User: The target is a bacterial DUF7718 domain-containing protein, and the binder is a nanobody, numbered sequentially along its chain.

Target sequence: MLDIDTRKRHYHIAEEGKVTKFTVQLEIQIGDAWREVVRYDCAHDFAHKDCYNIEGKRRKINLFLSYEEALTFADDDINKNWQIYRERFLKGGFP

Starting binder: EVQLVESGGGVVQPGGSLRLSCVASRIDSTLAVVAWYRQTPGNQRDWLATIRYLGRAEYADSVKGRFTVSRDNAKNTVYLQMNSLRPEDTALYYCRDESTGYWGQGTLVTVSS

Predicted structure:
């Protein structure tokens, strides 16, 4: 929980010591709904970052990292930058 | 726009050393995978080295053993340590964010006596 209306969600599955699935995301609460701002995951068999604006449009960036590295990168990025990402999102921009 | 900024270029004697730095122009631009390239006039940019977020690095054969890429994630900075410099290392040196495709402006390295 980063703030009362802002949270980081972290989920991963490891098999035999290797991460096989993960999600790390920044969400903000608007009214009764939690909205995705930044999402890191491994959908489509590669690690990527999805950035959302307030209209729900998405920009996708391939990380070119292993899932283990991407997990660390995602946590660090959100921990460092969540306030800036939230501000841009609320103003209608991409994080 | 997010851009990269190289620094640390200059004039050095053969056999000398130089350390280049690469930072994102925006403080919030966390660098996942960064590569160094160099370019001489009239030629394509040549790949030199790549470094991933947790420090795993790869090198072109032409610089292996002389150049070392490193990073300081707390400073969001990537470095290229160049040792045993030769006149043929004279070039514009660029860093590139391999995830986004953004380039820096380049920093000039001149190796001459």
């Amino acid at each position: 929980m980063l703030d009362i209306d802002t949270r980081k969600r972290h989920y991963h599955i490891a098999e035999e010591g290797k991460v096989t699935k993960f999600t790390v995301q920044l969400e903000i609460q608007i009214g009764d709904a939690w909205r995705e701002v930044v999402r890191y995951d491994c959908a489509h068999d590669f690690a990527h970052k999805d950035c959302y604006n307030i209209e729900g449009k998405r920009r996708k960036i391939n990380l070119f990292l292993s899932y283990e590295e991407a997990l660390t990168f995602a946590d660090d990025d959100i921990n460092k930058n969540w306030q800036i990402y939230r501000e841009r999102f609320l103003k209608g921009g991409f994080p | 726009e997010v851009q990269l900024v190289e620094s640390g270029g200059g004039v050095v004697q053969p056999g000398g050393s130089l350390r280049l730095s690469c930072v994102a122009s925006r403080i919030d631009s966390t660098l996942a995978v960064v590569a160094w390239y160099r370019q001489t006039p009239g030629n394509q940019r040549d790949w030199l080295a790549t470094i991933r977020y947790l420090g795993r690095a790869e090198y072109a054969d032409s610089v292996k053993g002389r150049f070392t890429v490193s990073r300081d994630n707390a400073k969001n900075t990537v470095y290229l340590q160049m040792n045993s410099l030769r006149p043929e290392d004279t070039a514009l040196y660029y860093c590139r964010d391999e995830s986004t495709g953004y380039w820096g402006q380049g920093t000039l390295v001149t190796v001459s006596s």

Reply: All structures and binding effects here come from computation and are not experimental results.

User: The first trial is S99M. The binder's S99, in CDR3, hydrogen-bonds to the backbone of target N62 and L63. Can this change be regarded as beneficial?

Reply: No, it is predicted to be detrimental, so the start remains the running best. M99 rests against target I61 and L63 but cannot make serine's hydrogen bonds. Binder A32 also loses target L65, and binder L54 its backbone hydrogen bond to target E69. The new packing apparently falls short of repaying these losses.

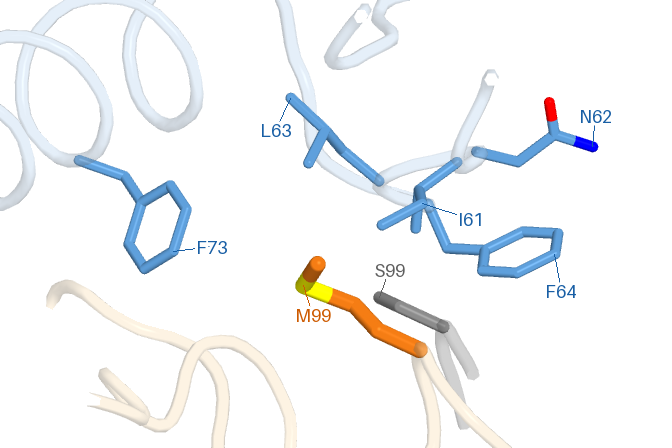
S99M beside target I61, N62 and L63, with the old side chain gray, the new one orange and target residues blue. Dashes in these pictures mark polar contacts in a single prediction; the text goes by what most predictions agree on, which may be fewer bonds.

User: Next come R52S, L54F and T100V. In CDR2, R52 lies against target L65 and E69, while L54 touches E69 and T72 and has that backbone bond. T100 in CDR3 grazes target I61. Would one anticipate weaker binding than the running best?

Reply: Yes, much weaker binding is predicted. S52 hydrogen-bonds to target E69 but leaves L65, F54 keeps the packing without the backbone bond, and V100 makes no lasting contact. Binder S99 also loses its bond to target L63. Weakened anchoring in both loops may be responsible, but no single change can be blamed.

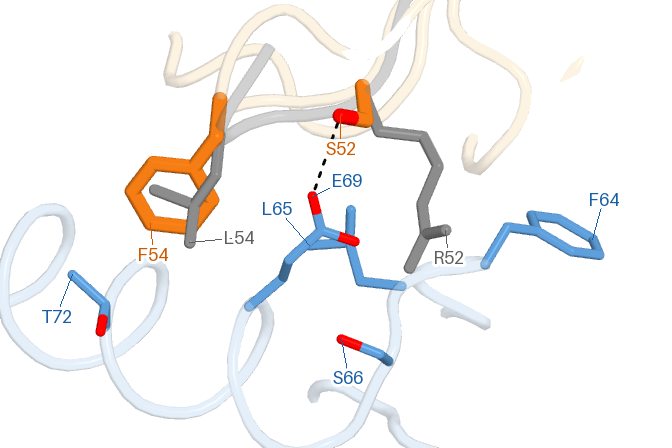
L54F and R52S near target L65, E69 and T72.

User: I'm deciding whether to order S99L, which replaces the serine bonded to the target's N62 and L63 backbone. Is it better or worse than the running best?

Reply: Neither; predicted binding is about the same, and S99 stays. Leucine packs on target I61 and L63 and incurs the same losses as methionine. Here, though, binder R52 gains a hydrogen bond to the target's F64 backbone and binder R56 a salt bridge to target E69, which may compensate.

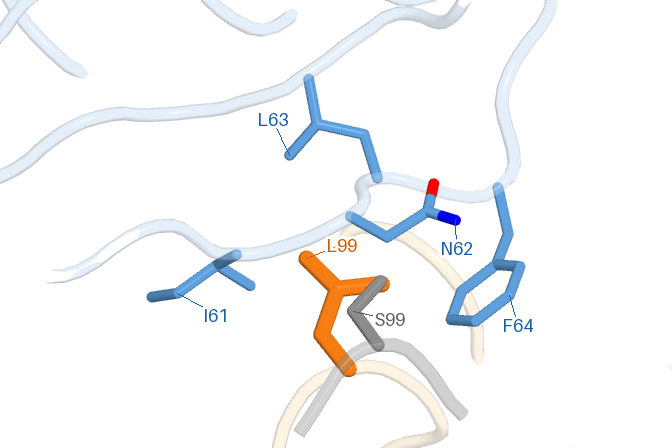
S99L alongside target I61, N62, L63 and F64.

User: Take D28L, L54Q and G55P. D28 in CDR1 has a backbone hydrogen bond to target N81, touches I84 and forms a salt bridge with R88. L54 sits on target E69 and T72, and G55 brushes E69. Claim: this variant and the running best bind about equally. True or false?

Reply: False; the variant is predicted to bind worse. L28 only skims the target around R88, and binder I27 loses its backbone bond to target K80. Q54 hydrogen-bonds to target T72 but lacks the backbone bond to E69, P55 has no steady partner, and binder R52 gains a bond to the target's F64 backbone. Loosened CDR1 anchoring is a plausible cause, though the changes are not separated.

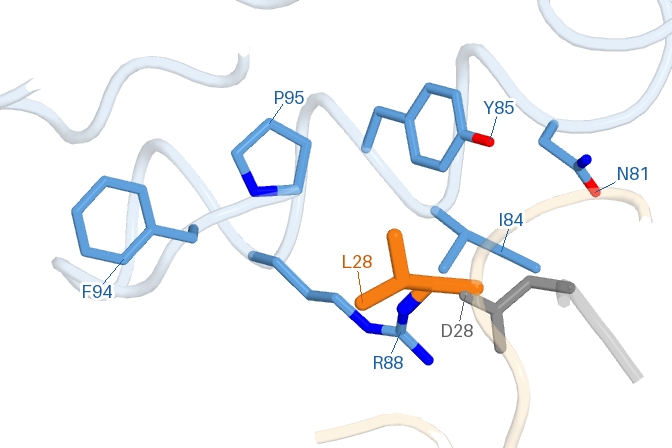
D28L near target N81, I84, Y85 and R88.

User: E98 in CDR3 makes only glancing contact with target F64. Should E98W go into the affinity-maturation round?

Reply: It is optional, since predicted binding is essentially unaffected, and the running best stands. W98 packs against target F64, but binder S99 loses its bond to the target's L63 backbone. The aromatic contact and the lost bond may cancel.

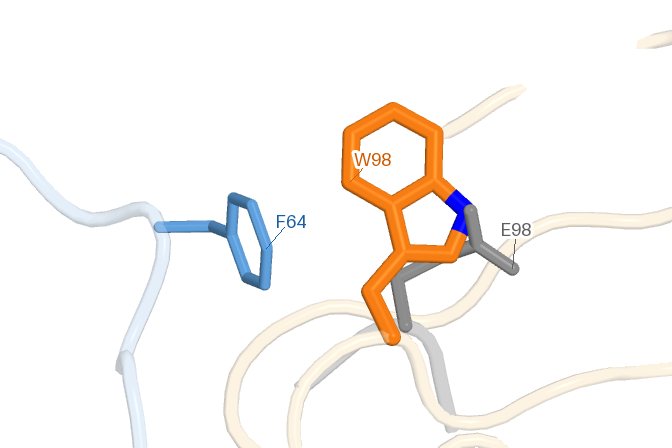
E98W next to target F64.

User: Quick question: A32 in CDR1 sits against target L65 and F73. Does A32V improve binding?

Reply: No, it is predicted to bind worse. V32 adds contact with target L63, as does binder S99. However, binder V33 loses target F64, and the hydrogen bonds from binder L54 to target E69 and from S99 to target N62 disappear. The branched side chain probably nudges its neighbors out of place.

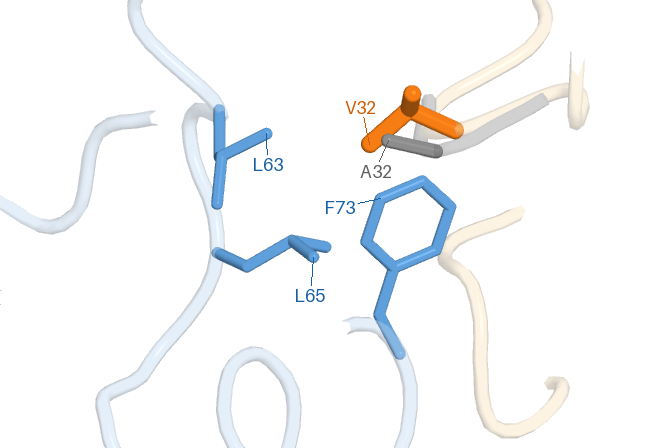
A32V among target L63, L65 and F73.

User: Can A32F, at that same alanine against target L65 and F73, be regarded as beneficial?

Reply: No, it is predicted to be highly detrimental. No reliable bound arrangement emerges, so there are no new contacts to describe. Taken with valine, this suggests that the site is hydrophobic but has little spare room.

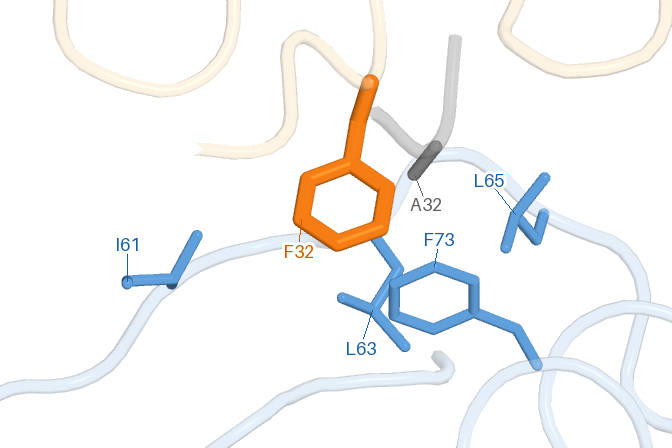
A32F with target I61, L63, L65 and F73.

User: S99Y replaces the serine that bonds to the target's N62 and L63 backbone. Would one anticipate weaker binding than the running best?

Reply: Yes, far weaker, and the prediction settles on no convincing complex. Tyrosine keeps a hydroxyl, but at the end of a rigid ring, where it probably cannot reach the same backbone atoms. Since leucine is tolerated, the ring's size and shape may also matter.

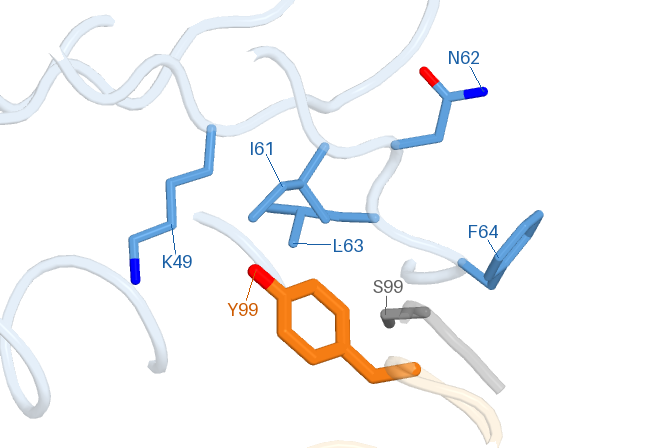
S99Y near target I61, N62, L63 and F64.

User: I'm considering ordering I27F, R52E and E98L together. I27 has a backbone bond to target K80, R52 lies on L65 and E69, and E98 grazes F64. Better or worse than the running best?

Reply: Much worse by prediction, with no dependable placement on the target. E52 would put a negative charge beside target E69, so repulsion is a reasonable guess, but the other changes could contribute.

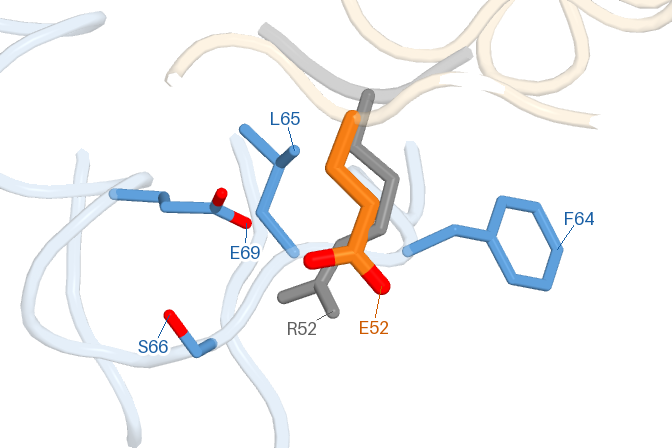
R52E close to target L65 and E69.

User: Now D28T, T30R and Y53H. D28 engages target N81, I84 and R88. T30 in CDR1 touches F73 and hydrogen-bonds to D77 and N81. Y53 in CDR2 spans L65, T72, F73 and D76, with a hydrogen bond to D76 and a backbone bond to E69. Claim: binding about equals the running best. True or false?

Reply: False; predicted binding is far worse. T28 keeps many contacts but trades the salt bridge to target R88 for a hydrogen bond. R30 packs on target F73 and D77 while bringing positive charge near K80, and H53 retains only F73. Binder I27 and L54 lose their backbone bonds, although binder A74 gains one to target K80. Charge repulsion and the loss of tyrosine's broad footprint are both plausible causes.

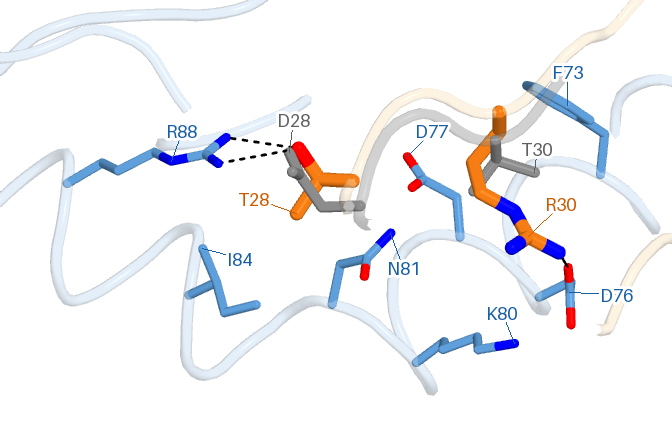
D28T and T30R facing target F73, D77, K80, N81 and R88.

User: R26 in CDR1 sits near the similarly charged target R88, D28 forms a salt bridge with that arginine, and R52 lies on target L65 and E69. Should R26K, D28E and R52Y go into affinity maturation?

Reply: Yes, they are predicted to boost binding, and this variant becomes the running best. K26 is still near target R88, while E28 keeps aspartate's interactions and also packs against R88. Y52 rests on target L65. Binder R56 gains a salt bridge to target E69 and S99 packs on target L63, although binder A32 loses L65 and L54 its backbone bond. Glutamate's reach and the new salt bridge may help, but the credit belongs to the combination.

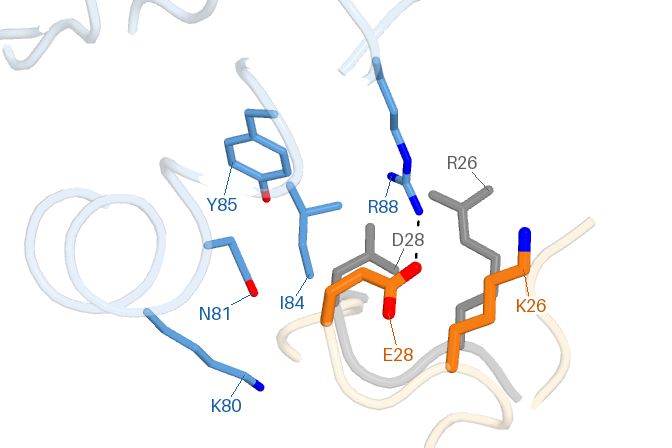
D28E and R26K near target N81, I84 and R88.

User: Quick question: T30 touches target F73 and hydrogen-bonds to D77 and N81. Does T30L improve on the running best?

Reply: Yes, predicted binding goes up, and L30 is carried forward. Leucine gives up the hydrogen bonds but packs against target F73, D76, D77 and K80. Even charged residues offer nonpolar carbon surface, and covering that along with the aromatic ring seems to be worth more than threonine's bonds.

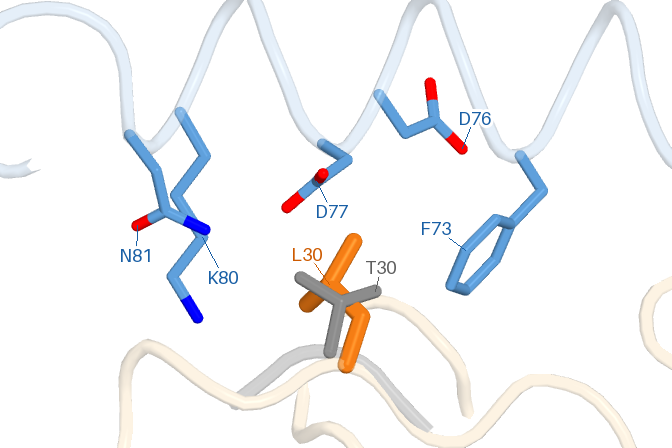
T30L against target F73, D76, D77 and K80.

User: K26 lies near target R88, while E98 and T100 only brush target F64 and I61, respectively. Can K26R, E98W and T100R be regarded as beneficial?

Reply: No, the set is predicted to be detrimental. R26 still faces target R88, W98 packs on target F64, and R100 brings positive charge near target K49. E98W alone is neutral in the starting design, so suspicion falls on the arginines, particularly the new repulsion at 100, though neither is isolated.

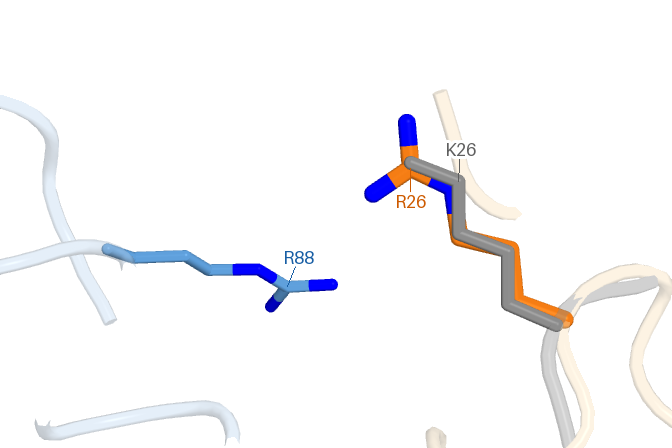
K26R beside target R88.

User: Consider L30I, L31R and S99D. L30 covers target F73, D76, D77 and K80, L31 grazes F73, and S99 touches L63 and bonds to the N62 and L63 backbone. Would one anticipate weaker binding than the running best?

Reply: Yes, far weaker binding is predicted, without a trustworthy bound structure. Burying new charges at 31 and 99 beside hydrophobic target residues could be costly, and isoleucine branches differently from leucine. These remain guesses.

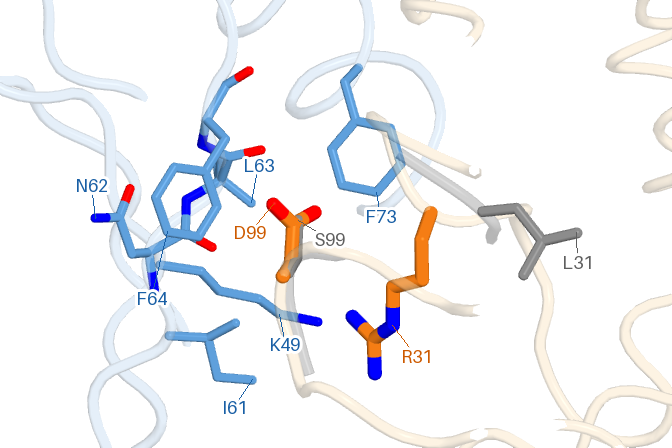
S99D and L31R laid onto the earlier design's pose, near target N62, L63 and F73.

User: I might order E28D, Y52S and E98W together. E28 engages target N81, I84 and R88, Y52 rests on L65, and E98 skims F64. Better or worse than the running best?

Reply: Neither; predicted binding is comparable, and the running best is kept. D28 holds target N81 and the R88 salt bridge but leaves I84. S52 exchanges target L65 for a hydrogen bond to E69, and W98 packs on F64. Binder L54 regains its backbone bond, while L30 loses target K80. Gains and losses appear to balance, so neither E28 nor Y52 looks indispensable.

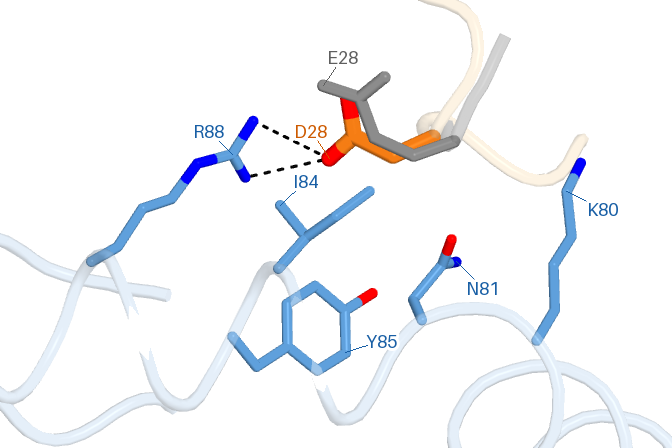
E28D with target N81, I84 and R88.

User: Next are L54R, E98Q and S99D. L54 packs on target E69 and T72, E98 brushes F64, and S99 holds N62 and L63. Claim: binding about equals the running best. True or false?

Reply: False; the variant is predicted to bind far worse, and no credible complex forms. Both variants containing S99D fare this way, perhaps because aspartate cannot normally donate a hydrogen bond as serine does. It is never tested alone, however.

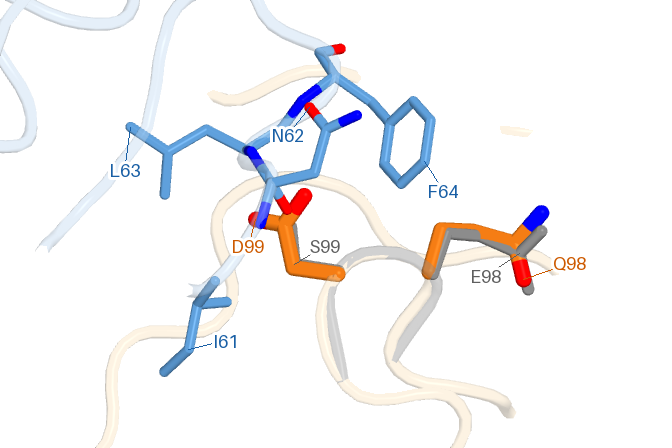
S99D and E98Q laid onto the earlier design's pose, near target N62, L63 and F64.

User: V33 in CDR1 packs on target F64 and L65, L54 on E69 and T72, and R56 in CDR2 forms a salt bridge with E69. Should V33P, L54R and R56K go into affinity maturation?

Reply: No, they are predicted to undermine binding severely, leaving its geometry uncertain. Proline may distort the binder's backbone at a hydrophobic contact. L54R appears in two heavily weakened variants despite the nearby acidic target E69, but always alongside other changes.

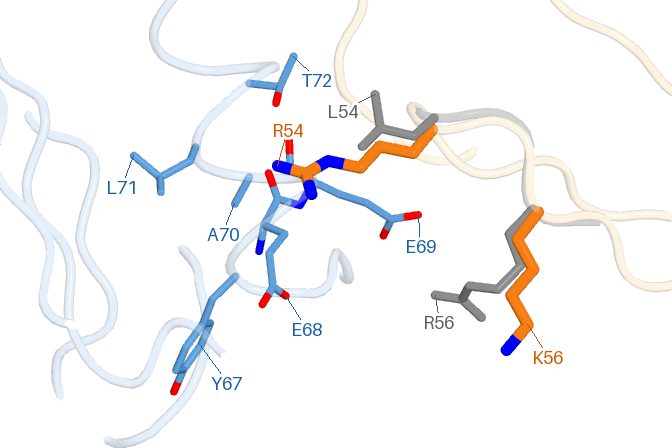
L54R and R56K laid onto the earlier design's pose, near target E68, E69 and T72.

User: Which design is best overall?

Reply: The one carrying R26K, D28E, T30L and R52Y. It is predicted to bind better than the start, with moderate confidence in the modelled interface.

Final binder: EVQLVESGGGVVQPGGSLRLSCVASKIESLLAVVAWYRQTPGNQRDWLATIYYLGRAEYADSVKGRFTVSRDNAKNTVYLQMNSLRPEDTALYYCRDESTGYWGQGTLVTVSS

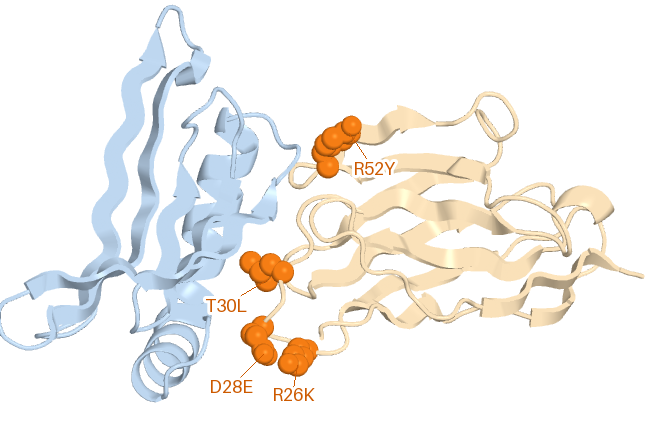
The final complex, with the target pale blue, the binder pale orange and side chains that differ from the start as orange spheres.

User: What does this target want from a binder?

Reply: The predictions favor close hydrophobic packing around target L65 and F73, flanked by polar anchors. On the binder, that means leucine at 30, the only single change predicted to help, and a small alanine at 32. V33 covers target F64 and L65, while Y53 and L54 lie along the helix bearing T72, though these three are never changed alone.

For the anchors, they favor an acidic residue at binder 28 facing target R88, R56 paired with target E69, and S99 bonding to the target's N62 and L63 backbone, with leucine a tolerated substitute there. Binder 52 can be tyrosine or, in the right company, serine, and tryptophan at 98 brings no predicted gain.

They argue against enlarging binder 32 or placing methionine or tyrosine at 99. More tentatively, since the evidence comes from combined changes, they disfavor D99, R54, P33 and new like charges near target K49, E69 or K80.